User: An arginine sits on an exposed strand of an NmrA-like domain-containing protein from bacteria, a charged residue in a largely nonpolar site. I'd like to learn what a small binder needs in order to sit there. The target sequence is: MPYTIVRSTQFFEFLGGIADSSAIGNVIRISPGLFQPIASDDVAAFVADAALAAPKNGIVEIAGPERGPFNEIVARYLKAAGDPREVVRDPDARYFGGKVDDRSLVPLGDARLGRIGFDEWFRRSREGA
The starting binder, a 91-residue minibinder, is: DEEDRELIARVEIPFGPKTEEYGYENKLVYELYDDNTIDAYAYYNEEYSPYSYEDVVKQKKRYIRLIKKILKSKGVNFVEGEKNISKEELQ

Backbone model:
């Protein structure tokens, strides 16, 4: 029987861990490579749709609706969360041991986009407590 | 039971960047079966990751809960299958 592979980008929910893993004291070094985080609610919705639809026998790529520099998205999160740590743009910074450029963290072809951007995701995360 | 089920969807959520072959070495994986079960596991290299085993397990459980909730709202009840956490989650 055919099945669908859903390949996502990283969750918005990972942002806190990303910041902490990249920190040396109060300084967080993040590459400016492109990043396109997706809300876990959007991923679950895409998965539910895939479970109910006819199988595609292939890969469906999904990503969040907002693509931007990784360092800027992390900085946006820290500011919203009230975290005073400084995000420093570092083109040589690695993530999980891997080099990050404009191709590393985003879909390279067609992808379906989630509906929940950073502001809406952050608002929901504060209410979901 | 589990021998008769067939995979309908596989979901990959990466922790880290794509490799040159567009594969992700560190990822959460969810597999949905035609008997309405979900299995979950992670491919995880502890050497490079800031996340503890407990953090990975927490994310797996949270995501399963979200998937089940959305599917239930669409009229389909999924339950967790028998869990097999691979040794790769512990590295």
């Amino acid at each position: 029987m055919p099945y669908t592979i859903v390949r996502s980008t990283q969750f918005f929910e990972f942002l806190g861990g990303i910041a902490d893993s990249s920190a040396i004291g109060n300084v967080i070094r993040i590459s400016p490579g492109l990043f396109q985080p997706i809300a876990s609610d959007d991923v679950a919705a895409f998965v539910a749709d895939a479970a109910l639809a006819a199988p595609k026998n292939g890969i469906v790529e999904i990503a969040g609706p907002e693509r931007g520099p990784f360092n800027e998205i992390v900085a946006r999160y820290l500011k919203a969360a009230g975290d005073p740590r400084e995000v420093v743009r570092d083109p040589d910074a690695r993530y999980f041991g891997g080099k990050v450029d404009d191709r590393s963290l985003v879909p390279l072809g067609d992808a379906r986009l989630g509906r929940i951007g950073f502001d809406e995701w952050f608002r929901r995360s504060r209410e979901g407590a | 039971d589990e021998e008769d089920r067939e995979l309908i969807a596989r979901v990959e959520i990466p922790f880290g960047p794509k490799t040159e072959e567009y594969g992700y070495e560190n990822k959460l994986v969810y597999e949905l079966y035609d008997d309405n079960t979900i299995d979950a596991y992670a491919y995880y290299n502890e050497e490079y990751s800031p996340y503890s085993y407990e953090d990975v397990v927490k994310q797996k459980k949270r995501y399963i809960r979200l998937i089940k909730k959305i599917l239930k709202s669409k009229g389909v009840n999924f339950v967790e299958g028998e869990k097999n956490i691979s040794k790769e989650e512990l590295q």
What does the complex look like before anything changes?

Advisor: Every structure and every outcome discussed here is computed, and none has been measured. In the starting model, that arginine is the target's R7, and the binder's E12 forms a salt bridge with it. E12 lies on the binder's first strand, which pairs backbone to backbone with the target strand around T4, V6 and S8. A binder helix, roughly residues 59 to 74, covers the target helix from V43 to L52. Binder loops around F15 and Y51 reach the target's F14, Q10 and Y95 to G98.

User: Take A9V on the first strand together with Y63F on the helix. How does that variant compare with the start?

Advisor: The modelled interface improves, so both substitutions carry forward and this variant becomes the incumbent. A9 only grazes the target's Y3 and T4, while V9 packs against A50 and A51. F63 keeps the contacts Y63 has with target F11, V43 and A44, without the hydroxyl. Elsewhere, binder K18 gains contacts with S104 and L108. A likely reason is that the larger nonpolar side chain at 9 suits the alanine surface, though the two substitutions aren't separated here.

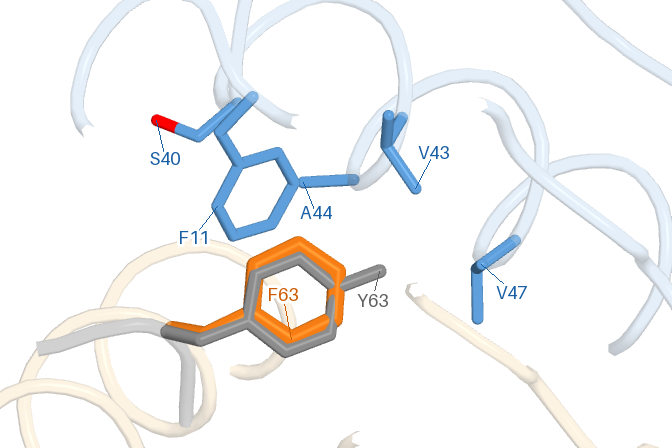
Y63F with the old side chain in gray, the new one in orange, and target residues including F11, V43 and A44 in blue. These views use one predicted model apiece and draw its polar contacts as dashes; the text counts only contacts that most of the models share.

User: Next, I13L at the end of the first strand, with F15W and G16D in the loop that follows. What happens to the incumbent?

Advisor: Predicted affinity is lower, and the incumbent stays. F15 packs on the target's F14 and F96 and its backbone bonds to Y95; W15 loses all of that and lies only loosely near R7, S8 and Q10. D16 gives up the backbone hydrogen bond G16 makes to Q10. L13 still meets target F11, but trades F14 for S8 and V43. The loosened loop probably matters, but three substitutions arrive together, so none can be blamed alone.

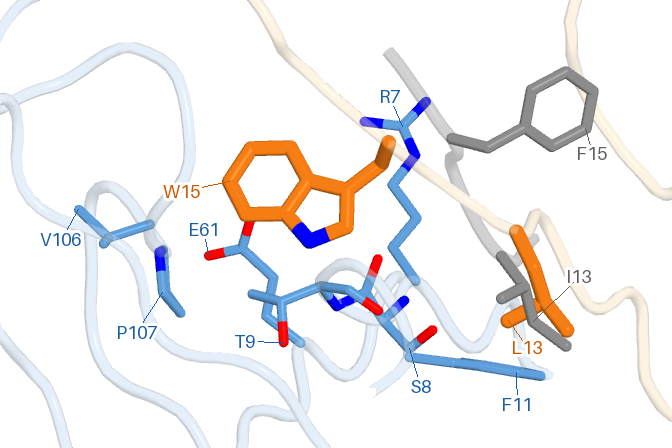
F15W and I13L, with the old binder laid onto the new pose near target residues R7, S8, T9 and F11.

User: What about I8S, V9I and P14A, all on the first strand?

Advisor: This variant is predicted to be harmless, but no better, so it isn't adopted. S8 keeps its backbone pairing with target T4 and loses the side-chain contact I8 has with A51. I9 packs on A50 and A51 just as V9 does. A14 still touches T9 and Q10 and gains a backbone pairing with target S8. Small losses and gains may simply offset one another.

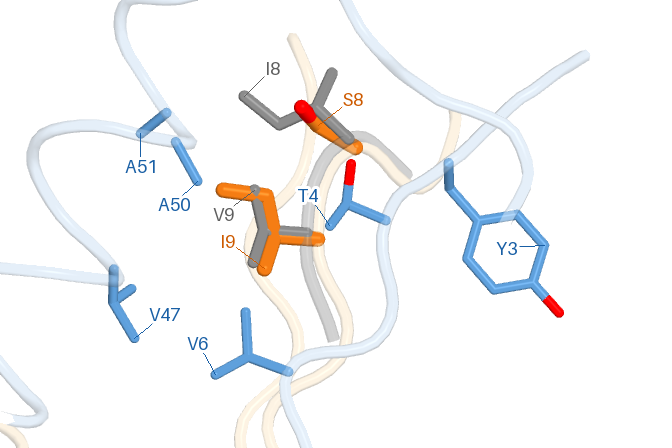
V9I and I8S beside target residues Y3, T4, A50 and A51.

User: Now I13V on the strand and Y51F in a loop?

Advisor: The pair is predicted to be helpful, and both substitutions join the incumbent. V13 packs on target F11 and F14, as I13 does. At 51 the contacts shift: Y51 sits on F96, whereas F51 packs on F14 and G17. Neighbouring loop residues resettle too, with P50 gaining a backbone hydrogen bond to S21 and G16 gaining one to Y95, while F15 loses its own to Y95. A purely nonpolar ring plausibly suits F14 better than a tyrosine does, but the model doesn't isolate that effect.

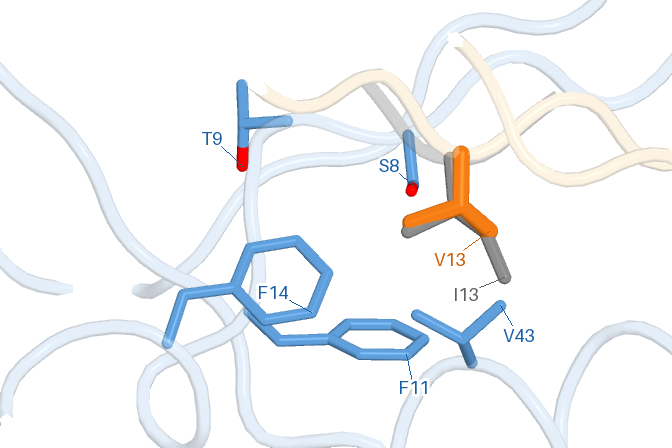
I13V beside target residues F11, F14 and V43.

User: Suppose V11F and V13L go onto the strand, and K74R onto the helix.

Advisor: The complex is predicted to be neither stabilized nor destabilized to any clear degree, and the incumbent holds. Binder F11 reaches much more of the target than V11: V6, S8, F11 and V43 as well as V47. L13 keeps V13's contacts. R74 keeps the salt bridge to D49 and the contact with L52, but not the one with A48. Meanwhile G16 and P50 lose backbone hydrogen bonds to Y95 and S21, which may cancel what the larger ring gains.

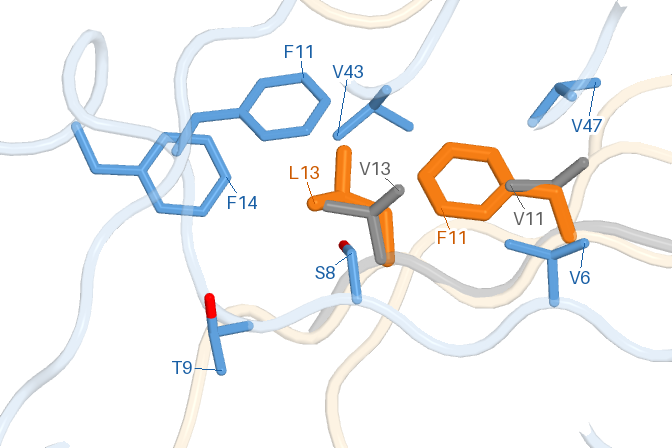
V11F and V13L beside target residues V6, F11, F14, V43 and V47.

User: And K27R on the second strand, with Q59E and K60A at the start of the helix?

Advisor: Predicted affinity is higher, and all three substitutions carry forward. The contacts don't explain why. Positions 27 and 60 have no steady contact with the target before or after, and E59 packs on F14 just as Q59 does. The one visible gain is binder K18 packing on S104, away from all three positions. It's best to accept this improvement without attaching a cause to it.

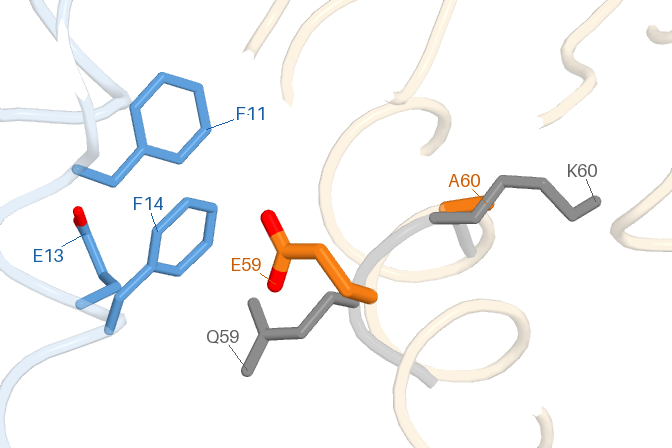
Q59E and K60A near target residues F11, E13 and F14.

User: E12 is the residue that pairs with the target's arginine. What if E12I removes that charge, alongside F15H in the loop?

Advisor: The variant is predicted to be harmless overall, with no gain to justify adopting it. I12 loses the salt bridge to R7, yet it keeps the backbone pairing with V6 and S8 and packs on I5 and R7. H15 still packs on F14, adds F96, and makes backbone hydrogen bonds to Q10 and Y95, while G16 loses its bond to Y95. The new nonpolar and loop contacts may make up for the missing charge pair.

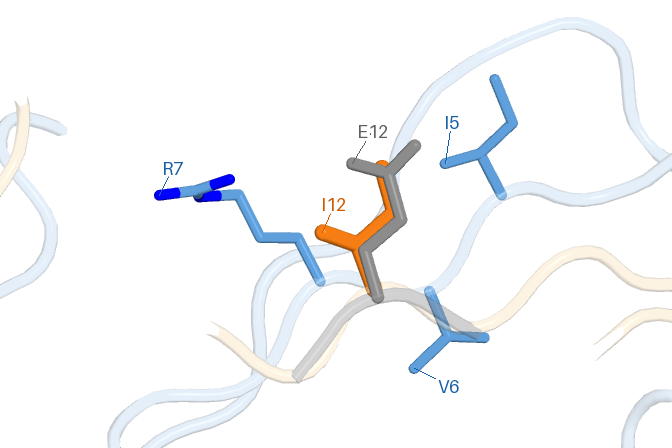
E12I beside target residues I5, V6 and R7.

User: Try L7I just before the first strand, L32K on the second strand, and F51W in the loop.

Advisor: The modelled interface deteriorates badly, by a large margin, and the incumbent stays. K32 loses the contact L32 has with target V47 and only grazes A51. I7 touches P2 and Y3 lightly, where L7 packs firmly on Y3. W51 keeps F14 but loses G17. Contacts made by I8, G16 and K18 disappear as well. Placing a charged lysine against a nonpolar patch is a plausible contributor, although the three substitutions can't be told apart.

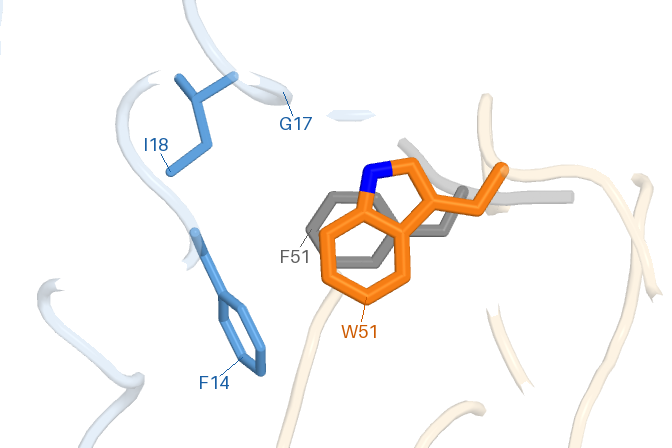
F51W beside target residues F14, G17 and I18.

User: How about G16D and P17K in the loop, with F63L on the helix?

Advisor: This one is predicted to be harmful, so nothing is kept. D16 holds its backbone hydrogen bond to target Q10 but loses the one to Y95. K17 looks busy: its side chain hydrogen-bonds to the backbone of Y95 and F96, though it no longer packs on F96. L63 keeps every contact of F63 with F11, S40, V43 and A44. P50 also loses its contacts with S21 and Y95. New polar contacts evidently don't guarantee a better prediction, and the contacts don't show which substitution costs most.

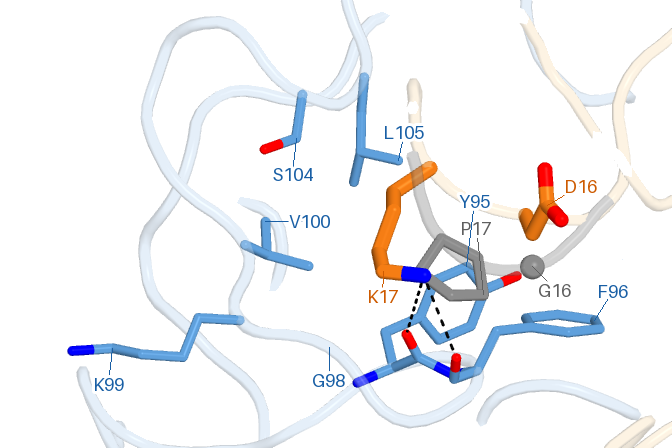
P17K and G16D near target residues Y95, F96, G98 and S104.

User: P14A returns, this time with E59K on the helix. Does it fare differently?

Advisor: It does: the variant is predicted to destabilize the complex, and the incumbent is unchanged. Yet A14 again gains a backbone pairing with target S8 while keeping T9 and Q10, and K59 still packs on F14. In the loop, F15 picks up backbone hydrogen bonds to Q10 and Y95, while G16 loses its bond to Y95 and P17 its contact with G98. These contacts don't account for the drop. P14A was neutral in other company, so its own effect remains uncertain.

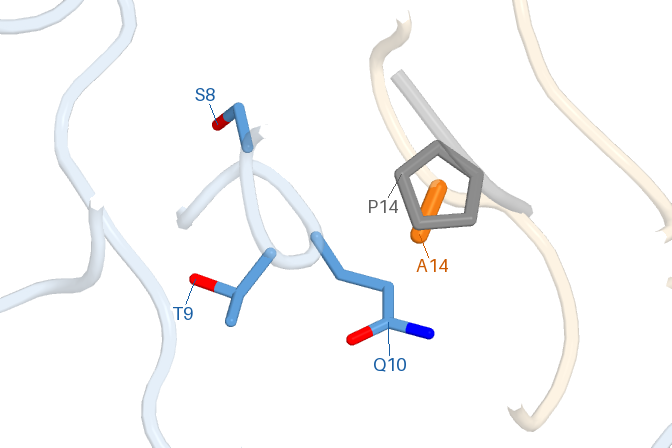
P14A beside target residues S8, T9 and Q10.

User: What if V11I goes onto the strand and L71Y onto the helix?

Advisor: No clear change in affinity is predicted, and the incumbent remains. I11 packs on target V47 as V11 does. Y71 gives up L71's contact with L52, but its side chain hydrogen-bonds to the backbone of V47, and it packs on A48 and A51. Around them, V9 shifts from A50 and A51 to V47, and L32 loses V47. The exchange looks roughly even.

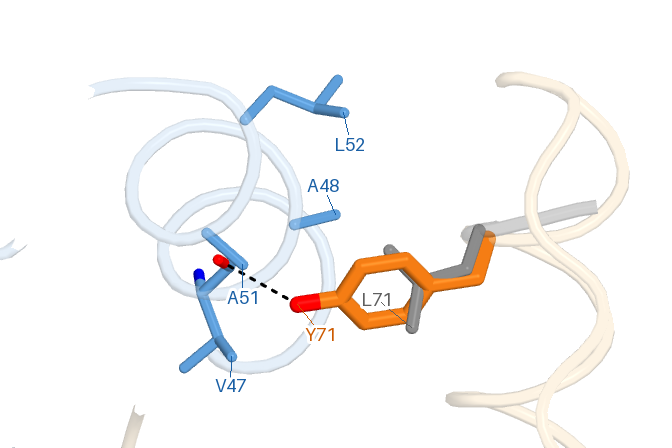
L71Y beside target residues V47, A48, A51 and L52.

User: And I70A with K74Y, both on the helix?

Advisor: Again the substitutions are predicted to be harmless, without improving on the incumbent. A70 keeps A44 but loses A48, as its smaller side chain might suggest. Y74 still packs on A48 and L52, and replaces K74's salt bridge to D49 with a hydrogen bond. So the model tolerates a neutral polar partner for D49, at least in this pairing.

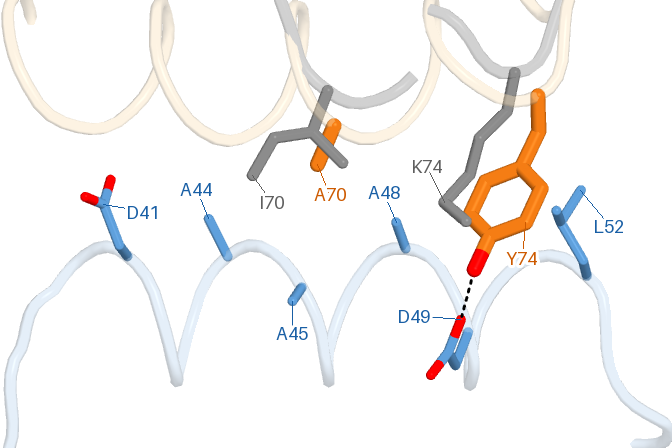
K74Y and I70A beside target residues A44, A48, D49 and L52.

User: Consider P50L in the loop and L66I on the helix.

Advisor: Predicted affinity is lower, and neither is carried forward. L50 keeps F96 but loses P50's contact with Y95 and its backbone hydrogen bond to S21. I66 holds on to A44 alone, where L66 also packs on S40 and D41. Binder R62 gains a salt bridge with E13, which doesn't rescue the prediction. Reduced contact at both positions fits the result, but their shares are unknown.

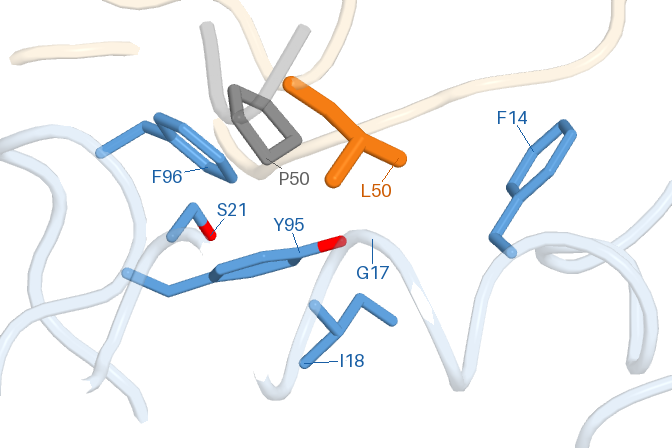
P50L near target residues F14, S21, Y95 and F96.

User: What do V9A on the strand, and G16E and F51Y in the loops, do?

Advisor: The modelled interface deteriorates, so the incumbent keeps V9, G16 and F51. A9 falls back to grazing Y3 and T4, losing V9's packing on A50 and A51. E16 packs on F96 but makes neither of G16's backbone hydrogen bonds, to Q10 and Y95. Y51 touches G17 and F96 and loses F14. Each position gives up something, and lost nonpolar contact is a reasonable partial explanation.

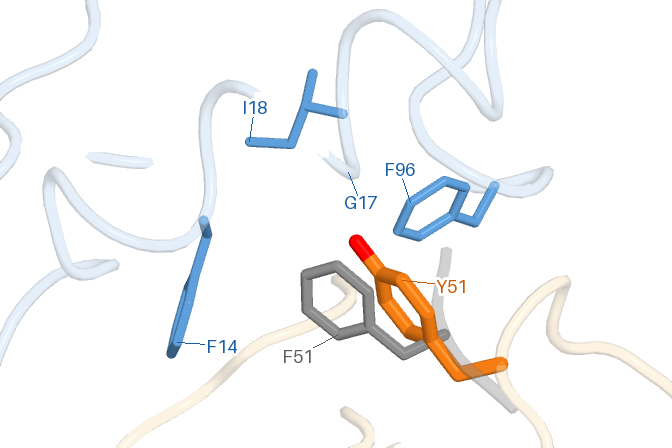
F51Y beside target residues F14, G17, I18 and F96.

User: V9A once more, now with L66Y on the helix?

Advisor: This variant too is predicted to be harmful, and it is set aside. A9 makes only light contact with Y3, T4 and A50. Y66 gains a hydrogen bond to D41 and still packs on D41 and A44, but loses S40. The weaker nonpolar contact at 9 may contribute, though L66Y could also be responsible.

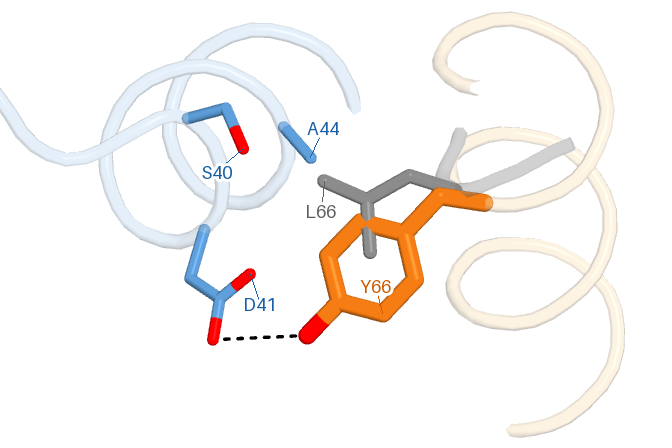
L66Y beside target residues S40, D41 and A44.

User: And K18R in the loop with F63I on the helix?

Advisor: The pair is predicted to destabilize the complex, so K18 and F63 stay. R18 actually gains contacts: its side chain hydrogen-bonds to the backbone of R103 and V106, and it packs on S104 and L108. I63 keeps target F11 and S40 but loses V43 and A44. G16 and P50 also lose backbone hydrogen bonds, to Y95 and S21. The smaller, non-aromatic side chain at 63 may cost more than R18 brings, but that is an inference from a joint result.

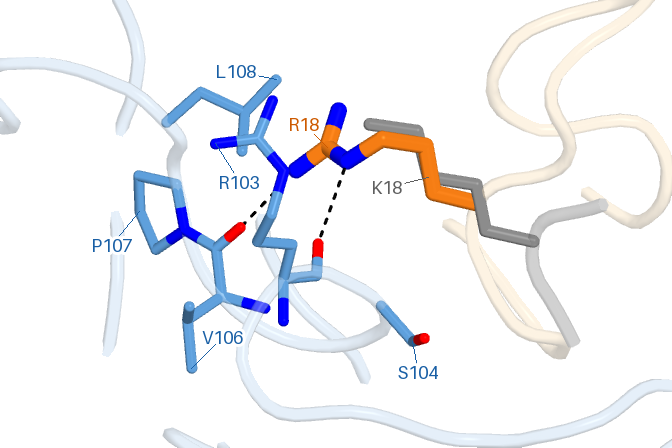
K18R near target residues R103, S104, V106 and L108.

User: Which design stands as the best overall, and what does it teach about this target?

Advisor: The best is the incumbent that includes K27R, Q59E and K60A, on top of A9V, Y63F, I13V and Y51F. It is predicted to be far better than the start, with a confident modelled interface. Its sequence is: DEEDRELIVRVEVPFGPKTEEYGYENRLVYELYDDNTIDAYAYYNEEYSPFSYEDVVKEAKRFIRLIKKILKSKGVNFVEGEKNISKEELQ

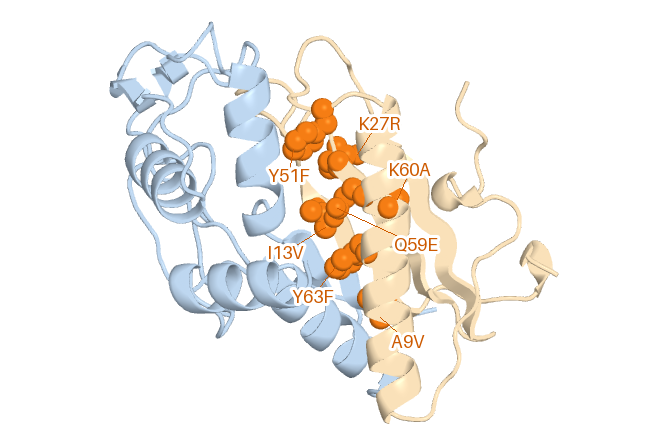
The whole final complex, with the target in pale blue, the binder in pale orange, and the side chains that differ from the start as orange spheres.

The predictions favor a binder whose first strand pairs by backbone with T4, V6 and S8 of the target. Along that strand, position 9 wants a branched nonpolar side chain, valine or isoleucine, against A50 and A51; alanine appears only in weaker designs. Position 11 accepts valine, isoleucine or phenylalanine near V47. Valine serves well at 13, facing target F11 and F14. The salt bridge from E12 to R7 looks useful but replaceable, since isoleucine is tolerated there.

On the helix, phenylalanine at 63 and leucine at 66 are the safest choices over F11, S40, D41, V43 and A44; the alternatives tried after F63 was adopted, and those at 66, all came in weaker variants. Positions 70, 71 and 74 are more forgiving, and lysine, arginine or tyrosine at 74 can each engage D49.

In the loops, the predictions favor phenylalanine at 51 against F14 and G17, and proline at 50. Position 15 accepts phenylalanine or histidine, while tryptophan appears only in a weaker variant. Glycine is the safest choice at 16, because every variant with an acidic residue there is worse. It also seems wise to keep leucine at 32 and avoid a charge facing V47. Most of these variants combine substitutions, so treat each preference as a lead to test one change at a time.